# A nanobody against a YCII-related protein from Burkholderia

The starting design is a nanobody that rests all three of its binding loops (CDRs) on a YCII-related protein from Burkholderia. CDR1 and CDR3 lie mainly against helices, while CDR2 sits largely on neighbouring loops.

Target: MQPVRAARTRDARRHIERPLCYKDWLTGARCAGDIQGPFMYVIDIHYNASLERIDDALERHRAYLQPLFDRGIFIAAGPKVPREGGVILAARIDRDELDAILETDPFVTEGLATYRVTEFRITRAAQGFNVPALP

Starting nanobody: EVQLAESGGGLVEPGGSLRLSCAASGRVRRRLSMGWGRQAPGKQRELVATIFRRGITFYVDSVKGRFTISRDNAKNTVYLQMNSLKPEDTAVYYCNALNISEPGKFEGSWGQGTQVTVSS

The two are predicted to dock like this:
Amino acid sequence: MQPVRAARTRDARRHIERPLCYKDWLTGARCAGDIQGPFMYVIDIHYNASLERIDDALERHRAYLQPLFDRGIFIAAGPKVPREGGVILAARIDRDELDAILETDPFVTEGLATYRVTEFRITRAAQGFNVPALP
Amino acid sequence: EVQLAESGGGLVEPGGSLRLSCAASGRVRRRLSMGWGRQAPGKQRELVATIFRRGITFYVDSVKGRFTISRDNAKNTVYLQMNSLKPEDTAVYYCNALNISEPGKFEGSWGQGTQVTVSS
């Protein structure tokens, strides 16, 4: 779990922040009470096995990924270049929930890869990037 | 273990509204999300709206702005408010839950479905 800062995003124009919640307005942004902005995770996968063994498990790994993509938990995934592992972007769930999901990945249960997870807040994004919305 | 009971489907004219309800019962270690999928005749089932524990929501583009998912934690119930309904929204709507069943294992559950028909 990441610590939450109580940073006021507000510039000094007296625009009160409204703790109330951008969340219920659907524009989502600034919610009082914690560091605001959508959270995402970068899941850094490192292969501990030959690419042949990774390829043998790839179909099971993809089947594991699909329901998570369907629900919007996983946003994007792909192999690293060079192919020493992979990267998954994830959102919308708590870190302990993500950890539990990752333990079910065939790459993990079959001893083929290890994961490192970095959580970050999205404070800037290019136009057209589909940033996961806050409630 | 998790049992999902949908209600609220029916026949409605284009432009109309319906509100679906889904009551969840049964024991789970941890519920990750609840939501709604739909299956139109001759098509594959698609998830259309999801709500997560923190209240974060996710919608597919085809229903954004028209459908709203919400929940009542006291009743273990999620709702789908469907406004501005179109004939292409005609489908069986299924409640969905994604849960952690035991450490290192997650699974999804689907309800039995409720028919929504949008027709003049």

Residues are numbered sequentially along each chain, without an antibody numbering scheme. Every structure here is computed, as is every verdict on whether binding rises, falls or holds steady. Each design alters the nanobody in the template, meaning the best design so far.

## Around the target's Arg71 and Ile73

Q: Asn96 in CDR3 hydrogen-bonds to the target's Arg71. What does Asn96→Lys do?

A: Computed binding goes down, and no reliable pose emerges. Lysine cannot accept a hydrogen bond from arginine, and their like charges probably repel.

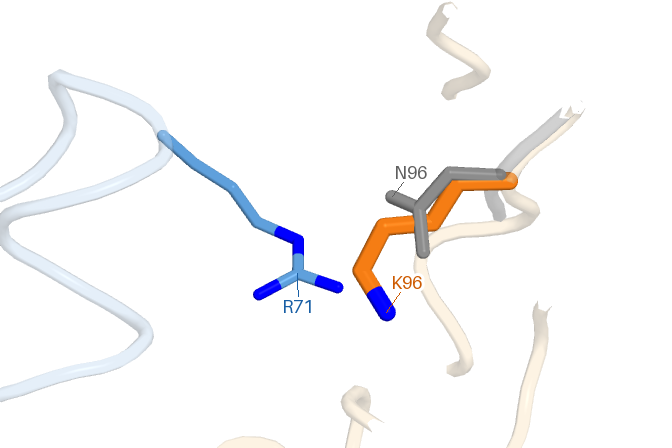
Asn96→Lys overlaid on the template's pose near target Arg71, with the old side chain gray, the new one orange and target residues blue. Each close-up shows one of several predicted models, with close polar atoms joined by dashes; the discussion ignores those that don't recur across predictions.

Q: Phe52 in CDR2 lies against the target's Ile73, Arg92 and Ile93. How does Phe52→Ile fare?

A: Predicted binding is weaker, with the placement uncertain. Isoleucine is hydrophobic too, but may be too small to span this patch.

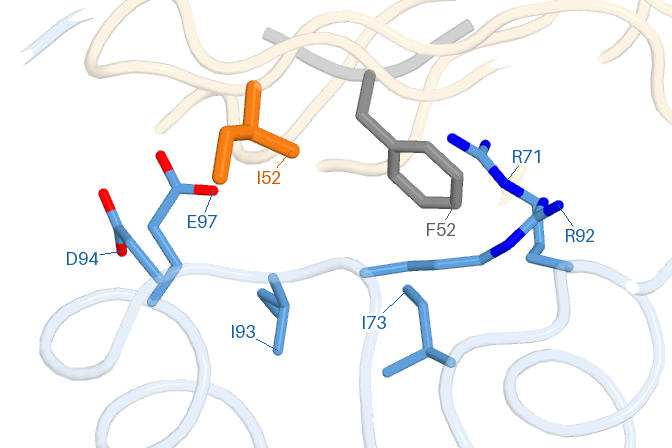
Phe52→Ile with target Ile73, Arg92 and Ile93.

Q: Ser33 in CDR1 only grazes the target's Arg71. What about Ser33→Asn?

A: The predicted effect is negative. There is no dependable structure to explain it, though space here may be tight.

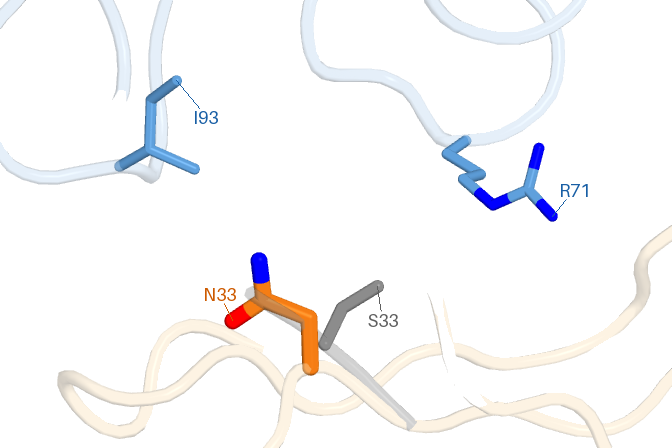
Ser33→Asn on the template's pose, beside target Arg71 and Ile93.

## Across the three loops

Q: Arg30 forms a salt bridge with the target's Asp96 and touches Glu97, while Leu32 contacts Glu97 and Ile101. Thr50 skims Arg71, and Phe58 covers Arg71, Gly72 and Arg92. What follows from combining Arg30→Lys, Leu32→Tyr, Thr50→Gln and Phe58→Tyr?

A: The set is predicted to diminish binding. The pose is unresolved, and no single substitution can be blamed.

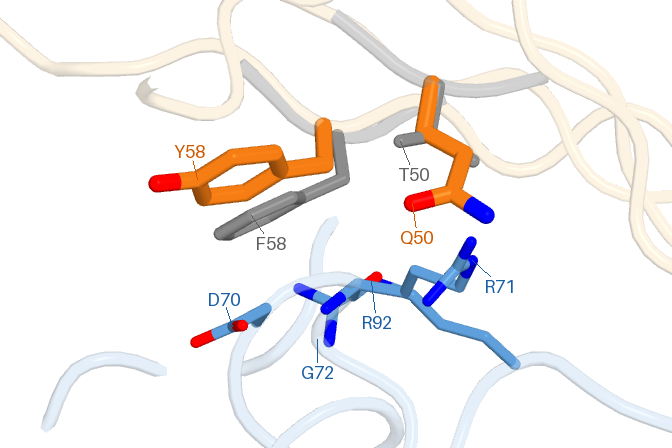
Phe58→Tyr and Thr50→Gln on the template's pose, near target Arg71, Gly72 and Arg92.

Q: Back at the ring that meets the target's Ile73, Arg92 and Ile93, what does Phe52→Leu do?

A: Computed binding drops, without a clear pose. Since both aliphatic replacements fall short, the patch seems to prefer a broad, flat ring.

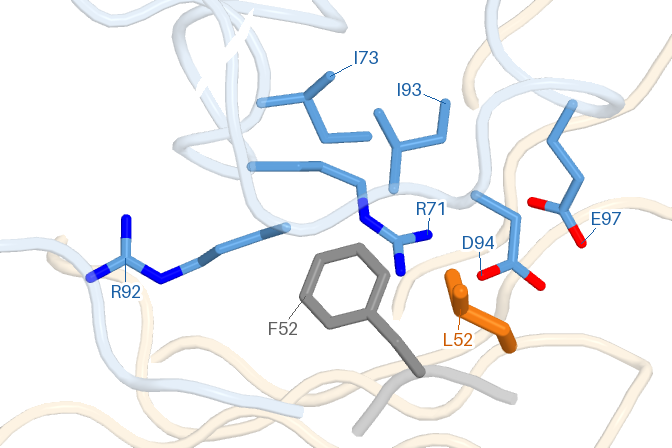
Phe52→Leu with target Ile73, Arg92 and Ile93.

Q: Leu98 in CDR3 leans on the target's Arg71. What is the effect of Leu98→Gln?

A: It is predicted to be damaging, and the complex is poorly defined. Arginine has a hydrocarbon stem behind its charged tip, which leucine may cover better than a polar amide does.

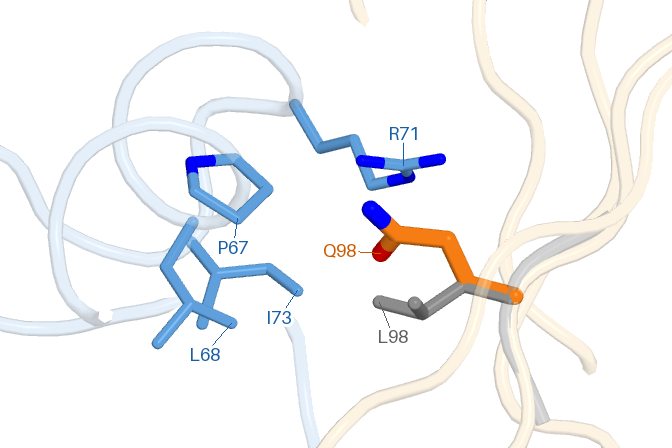
Leu98→Gln on the template's pose, near target Leu68, Arg71 and Ile73.

Q: Arg53 in CDR2 makes a salt bridge with the target's Glu97. How does Arg53→Gly turn out?

A: Predicted binding weakens, and no placement is convincing. Glycine removes the charge pair and may also loosen the loop.

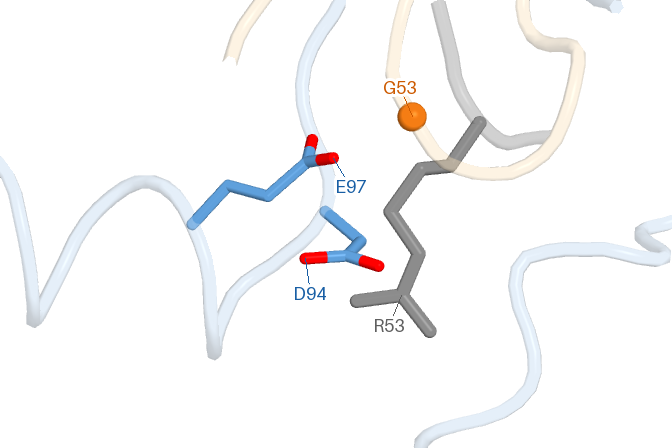
Arg53→Gly with target Asp94 and Glu97.

## CDR3 and CDR1 along the helices

Q: Leu98 contacts the target's Arg71, and Phe106 nestles among Tyr64, Leu68, Ile101 and Thr104. Gly104 brushes the target's Glu103 and Thr104, and Lys105 brushes Thr104. What comes of Leu98→Asp, Gly104→Ala, Lys105→His and Phe106→Tyr together?

A: The predicted effect is negative, with no trustworthy pose. Adding polar groups to hydrophobic contacts could be costly, but the individual effects cannot be separated.

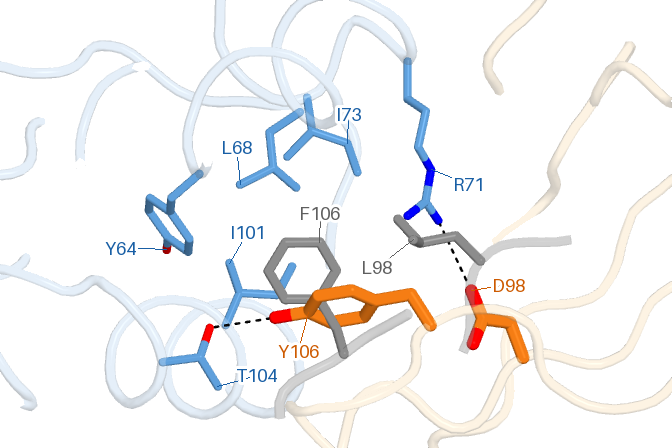
Phe106→Tyr and Leu98→Asp with target Tyr64, Leu68, Arg71 and Ile101.

Q: Asn96 offers a hydrogen bond to the target's Arg71. What happens with Asn96→Ile?

A: Computed binding falls, and the pose is again uncertain. Neither isoleucine nor lysine can accept that bond, which suggests the asparagine's oxygen matters.

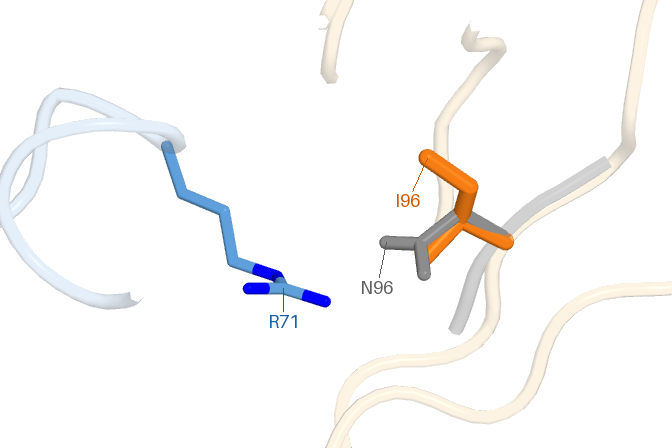
Asn96→Ile on the template's pose, beside target Arg71.

Q: Leu32 in CDR1 rests on the target's Glu97 and Ile101. What does its isomer do, in Leu32→Ile?

A: Predicted binding is far stronger, and this design becomes the template. Ile32 touches the same residues, while new salt bridges link the nanobody's Arg30 to target Asp94 and its Arg54 to target Asp34. The different branching may settle the loops more favorably, though the local contacts do not explain so large a gain.

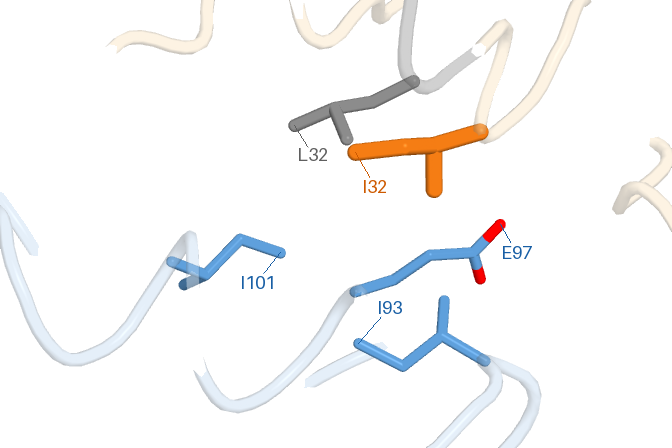
Leu32→Ile with target Ile93, Glu97 and Ile101.

## CDR2 beside the target's Arg92

Q: Ile56 lies against the target's Arg92. How does Ile56→Asn fare?

A: Computed binding goes down. Asn56 hydrogen-bonds to the backbone of target Arg92 and touches Pro135, but the nanobody shifts. Its Arg30 loses salt bridges to Asp94 and Glu97, and its Arg54 loses the one to Asp34, which probably outweighs the new bond.

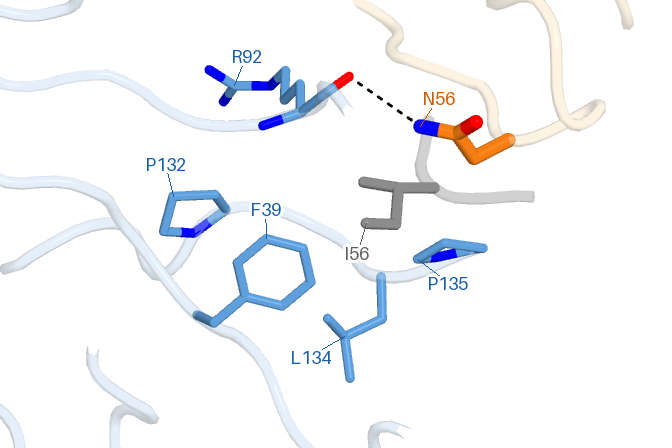
Ile56→Asn with target Arg92, Leu134 and Pro135.

Q: Thr57 makes only glancing contact with the target's Arg92. What about Thr57→Tyr?

A: Predicted binding is much weaker. The nanobody adopts a different pose, with Tyr57 against target Gly33. The bulky ring may be incompatible with the earlier arrangement.

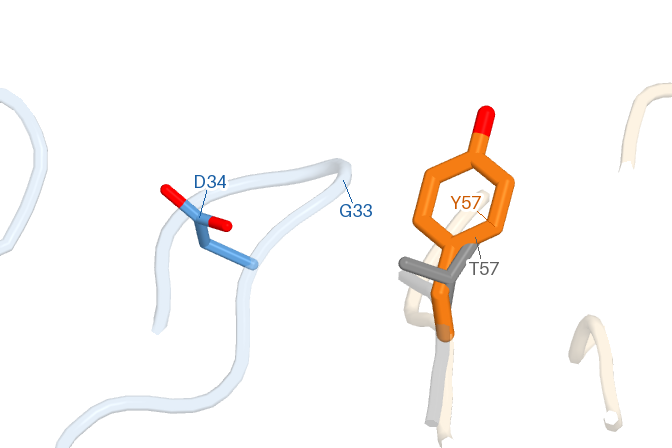
Thr57→Tyr near target Gly33 and Asp34, with the template laid onto the new pose.

Q: Thr50 sits just within reach of the target's Arg71. What does Thr50→Gln do alone?

A: It is predicted to diminish binding. Gln50 still only skims Arg71, and the pose shifts. The nanobody's Arg54 gains a salt bridge to target Asp96, but its Arg30 loses those to Asp94 and Asp96. The longer side chain seems to disturb the fit while adding little.

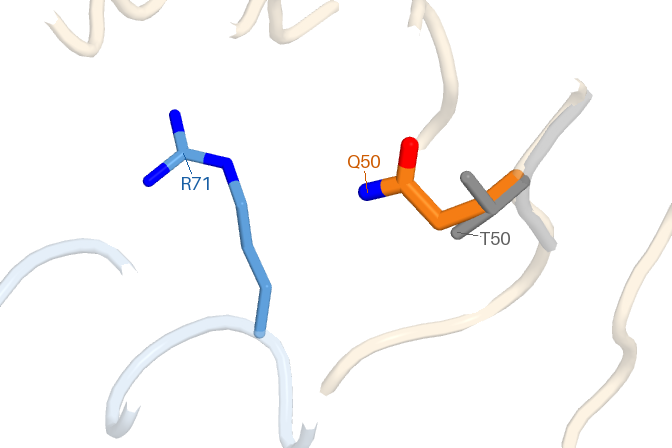
Thr50→Gln beside target Arg71, with the template laid onto the new pose.

## The charged residues and the rim

Q: Arg54 pairs with the target's Asp34 and Asp94, and Phe58 covers Arg71, Gly72 and Arg92. Arg31 has slight contact with target Glu97, as Gly108 does with Arg71. What results from Arg31→Tyr, Arg54→Asn, Phe58→Asn and Gly108→Asp?

A: The combination is predicted to boost binding and becomes the template. Asn54 hydrogen-bonds to target Asp94 and the Arg92 backbone, and Asn58 to Arg92 and the Arg71 backbone. Asp108 forms a salt bridge with Arg71, while Tyr31 stays marginal.

The pose shifts, bringing the nanobody's Ile100 onto target Ile101 and costing Arg30 its bridges to Asp94 and Asp96. The new polar network plausibly more than compensates, though no one substitution can take the credit.

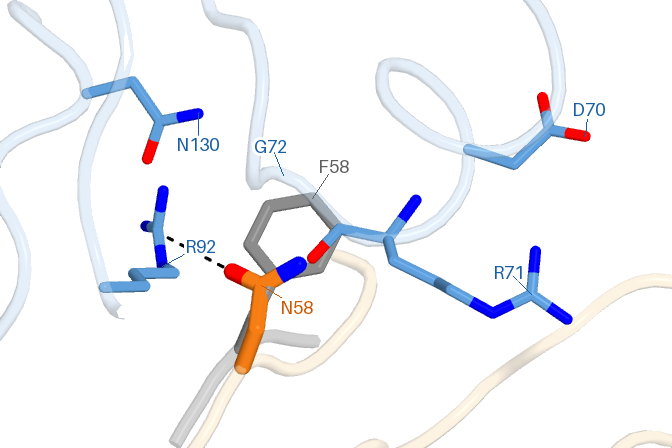
Phe58→Asn with target Arg71, Gly72 and Arg92.

Q: Ile100 in CDR3 fits against the target's Ala100, Ile101 and Thr104. How does Ile100→Tyr do?

A: The predicted effect is negative. Tyr100 keeps only the Ala100 contact, although the nanobody's Ser33 gains a hydrogen bond to target Arg71. A compact aliphatic group probably suits this helix surface better.

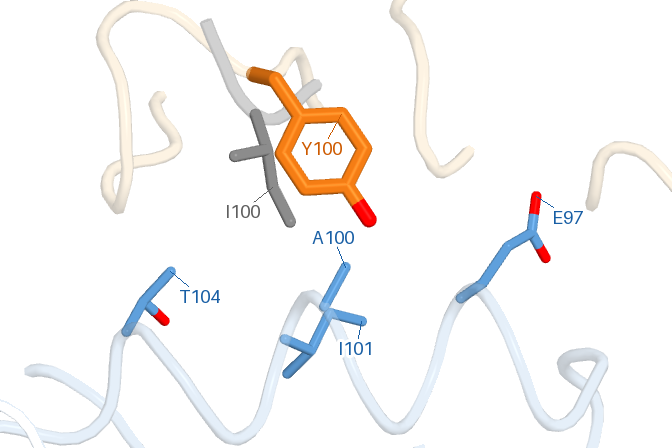
Ile100→Tyr with target Ala100, Ile101 and Thr104.

Q: Gly55 in CDR2 has no persistent contact with the target. What does Gly55→Tyr change?

A: It is predicted to be tolerated, with computed binding about level, so the template stays. The nanobody's Arg30 regains its bridge to target Asp96, but Tyr55 finds no lasting partner, which may explain why little changes.

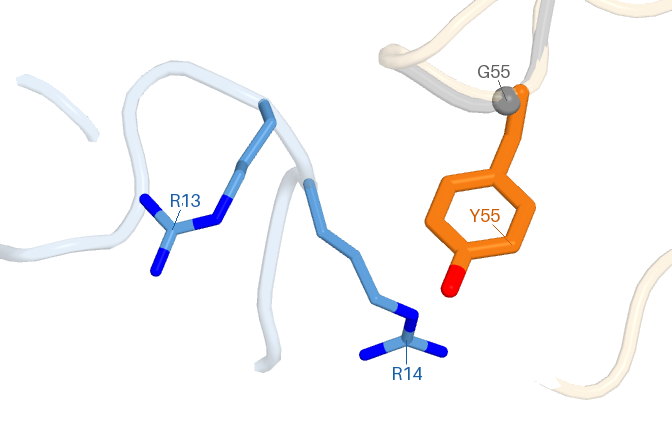
Gly55→Tyr with target Arg13 and Arg14.

Q: Ile56 still rests on the target's Arg92, now with asparagines at nanobody positions 54 and 58. What does Ile56→Asn do on this template?

A: Predicted binding is stronger, and the substitution is kept. Asn56 lies against Arg92 and hydrogen-bonds to its backbone. The nanobody's Thr57 adds a backbone hydrogen bond to Arg92, and Asn58 settles against target Arg71.

The same substitution was predicted to be damaging earlier. A likely difference is that this template no longer relies on the Arg30 and Arg54 salt bridges lost on that occasion.

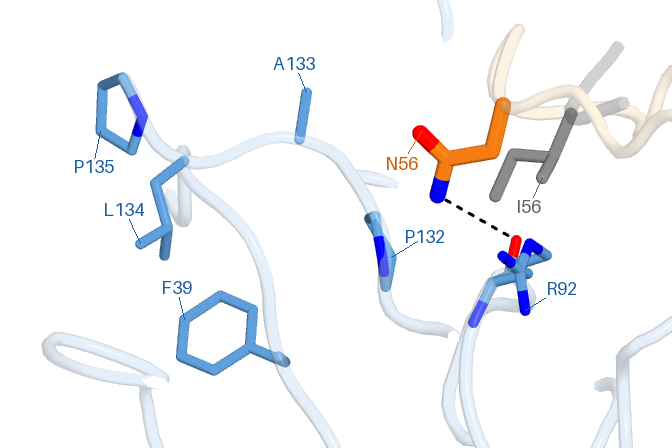
Ile56→Asn with target Phe39, Arg92 and Pro135.

## The interface as a whole

This last design is the best overall, carrying Arg31→Tyr, Leu32→Ile, Arg54→Asn, Ile56→Asn, Phe58→Asn and Gly108→Asp. Its predicted binding is far stronger than that of the starting design, though confidence in the modelled interface is only moderate.

Final nanobody: EVQLAESGGGLVEPGGSLRLSCAASGRVRRYISMGWGRQAPGKQRELVATIFRNGNTNYVDSVKGRFTISRDNAKNTVYLQMNSLKPEDTAVYYCNALNISEPGKFEDSWGQGTQVTVSS

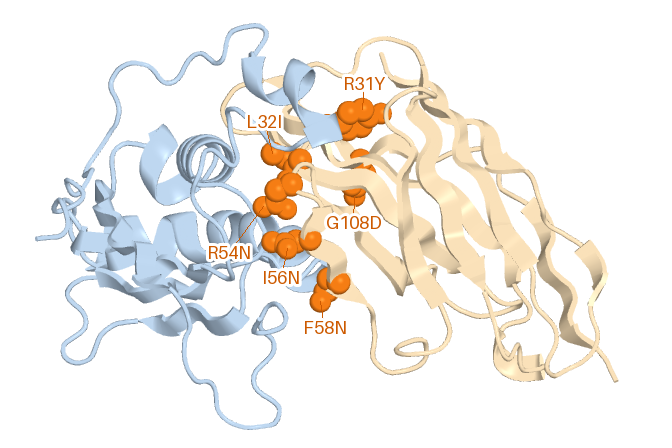
The final complex, with the target pale blue, the nanobody pale orange and side chains that differ from the start as orange spheres.

The predictions favor a binder that surrounds the target's Arg71 with hydrogen-bond acceptors at 96 and 58, an acid at 108 and a leucine at 98. Along the target's Arg92 and Asp94, they favor asparagines at 54, 56 and 58, with Asn56 helping only on the later template. A positive charge at 53 complements target Glu97.

The hydrophobic contacts appear to depend on shape. The favored design keeps an aromatic ring at 52 over target Ile73 and Ile93, isoleucines at 32 and 100 against Ile101, and Phe106 beside Tyr64 and Leu68.

The predictions argue against lysine or isoleucine at 96, glutamine at 98, smaller side chains at 52 or 53, and bulkier ones at 33, 50, 57 or 100.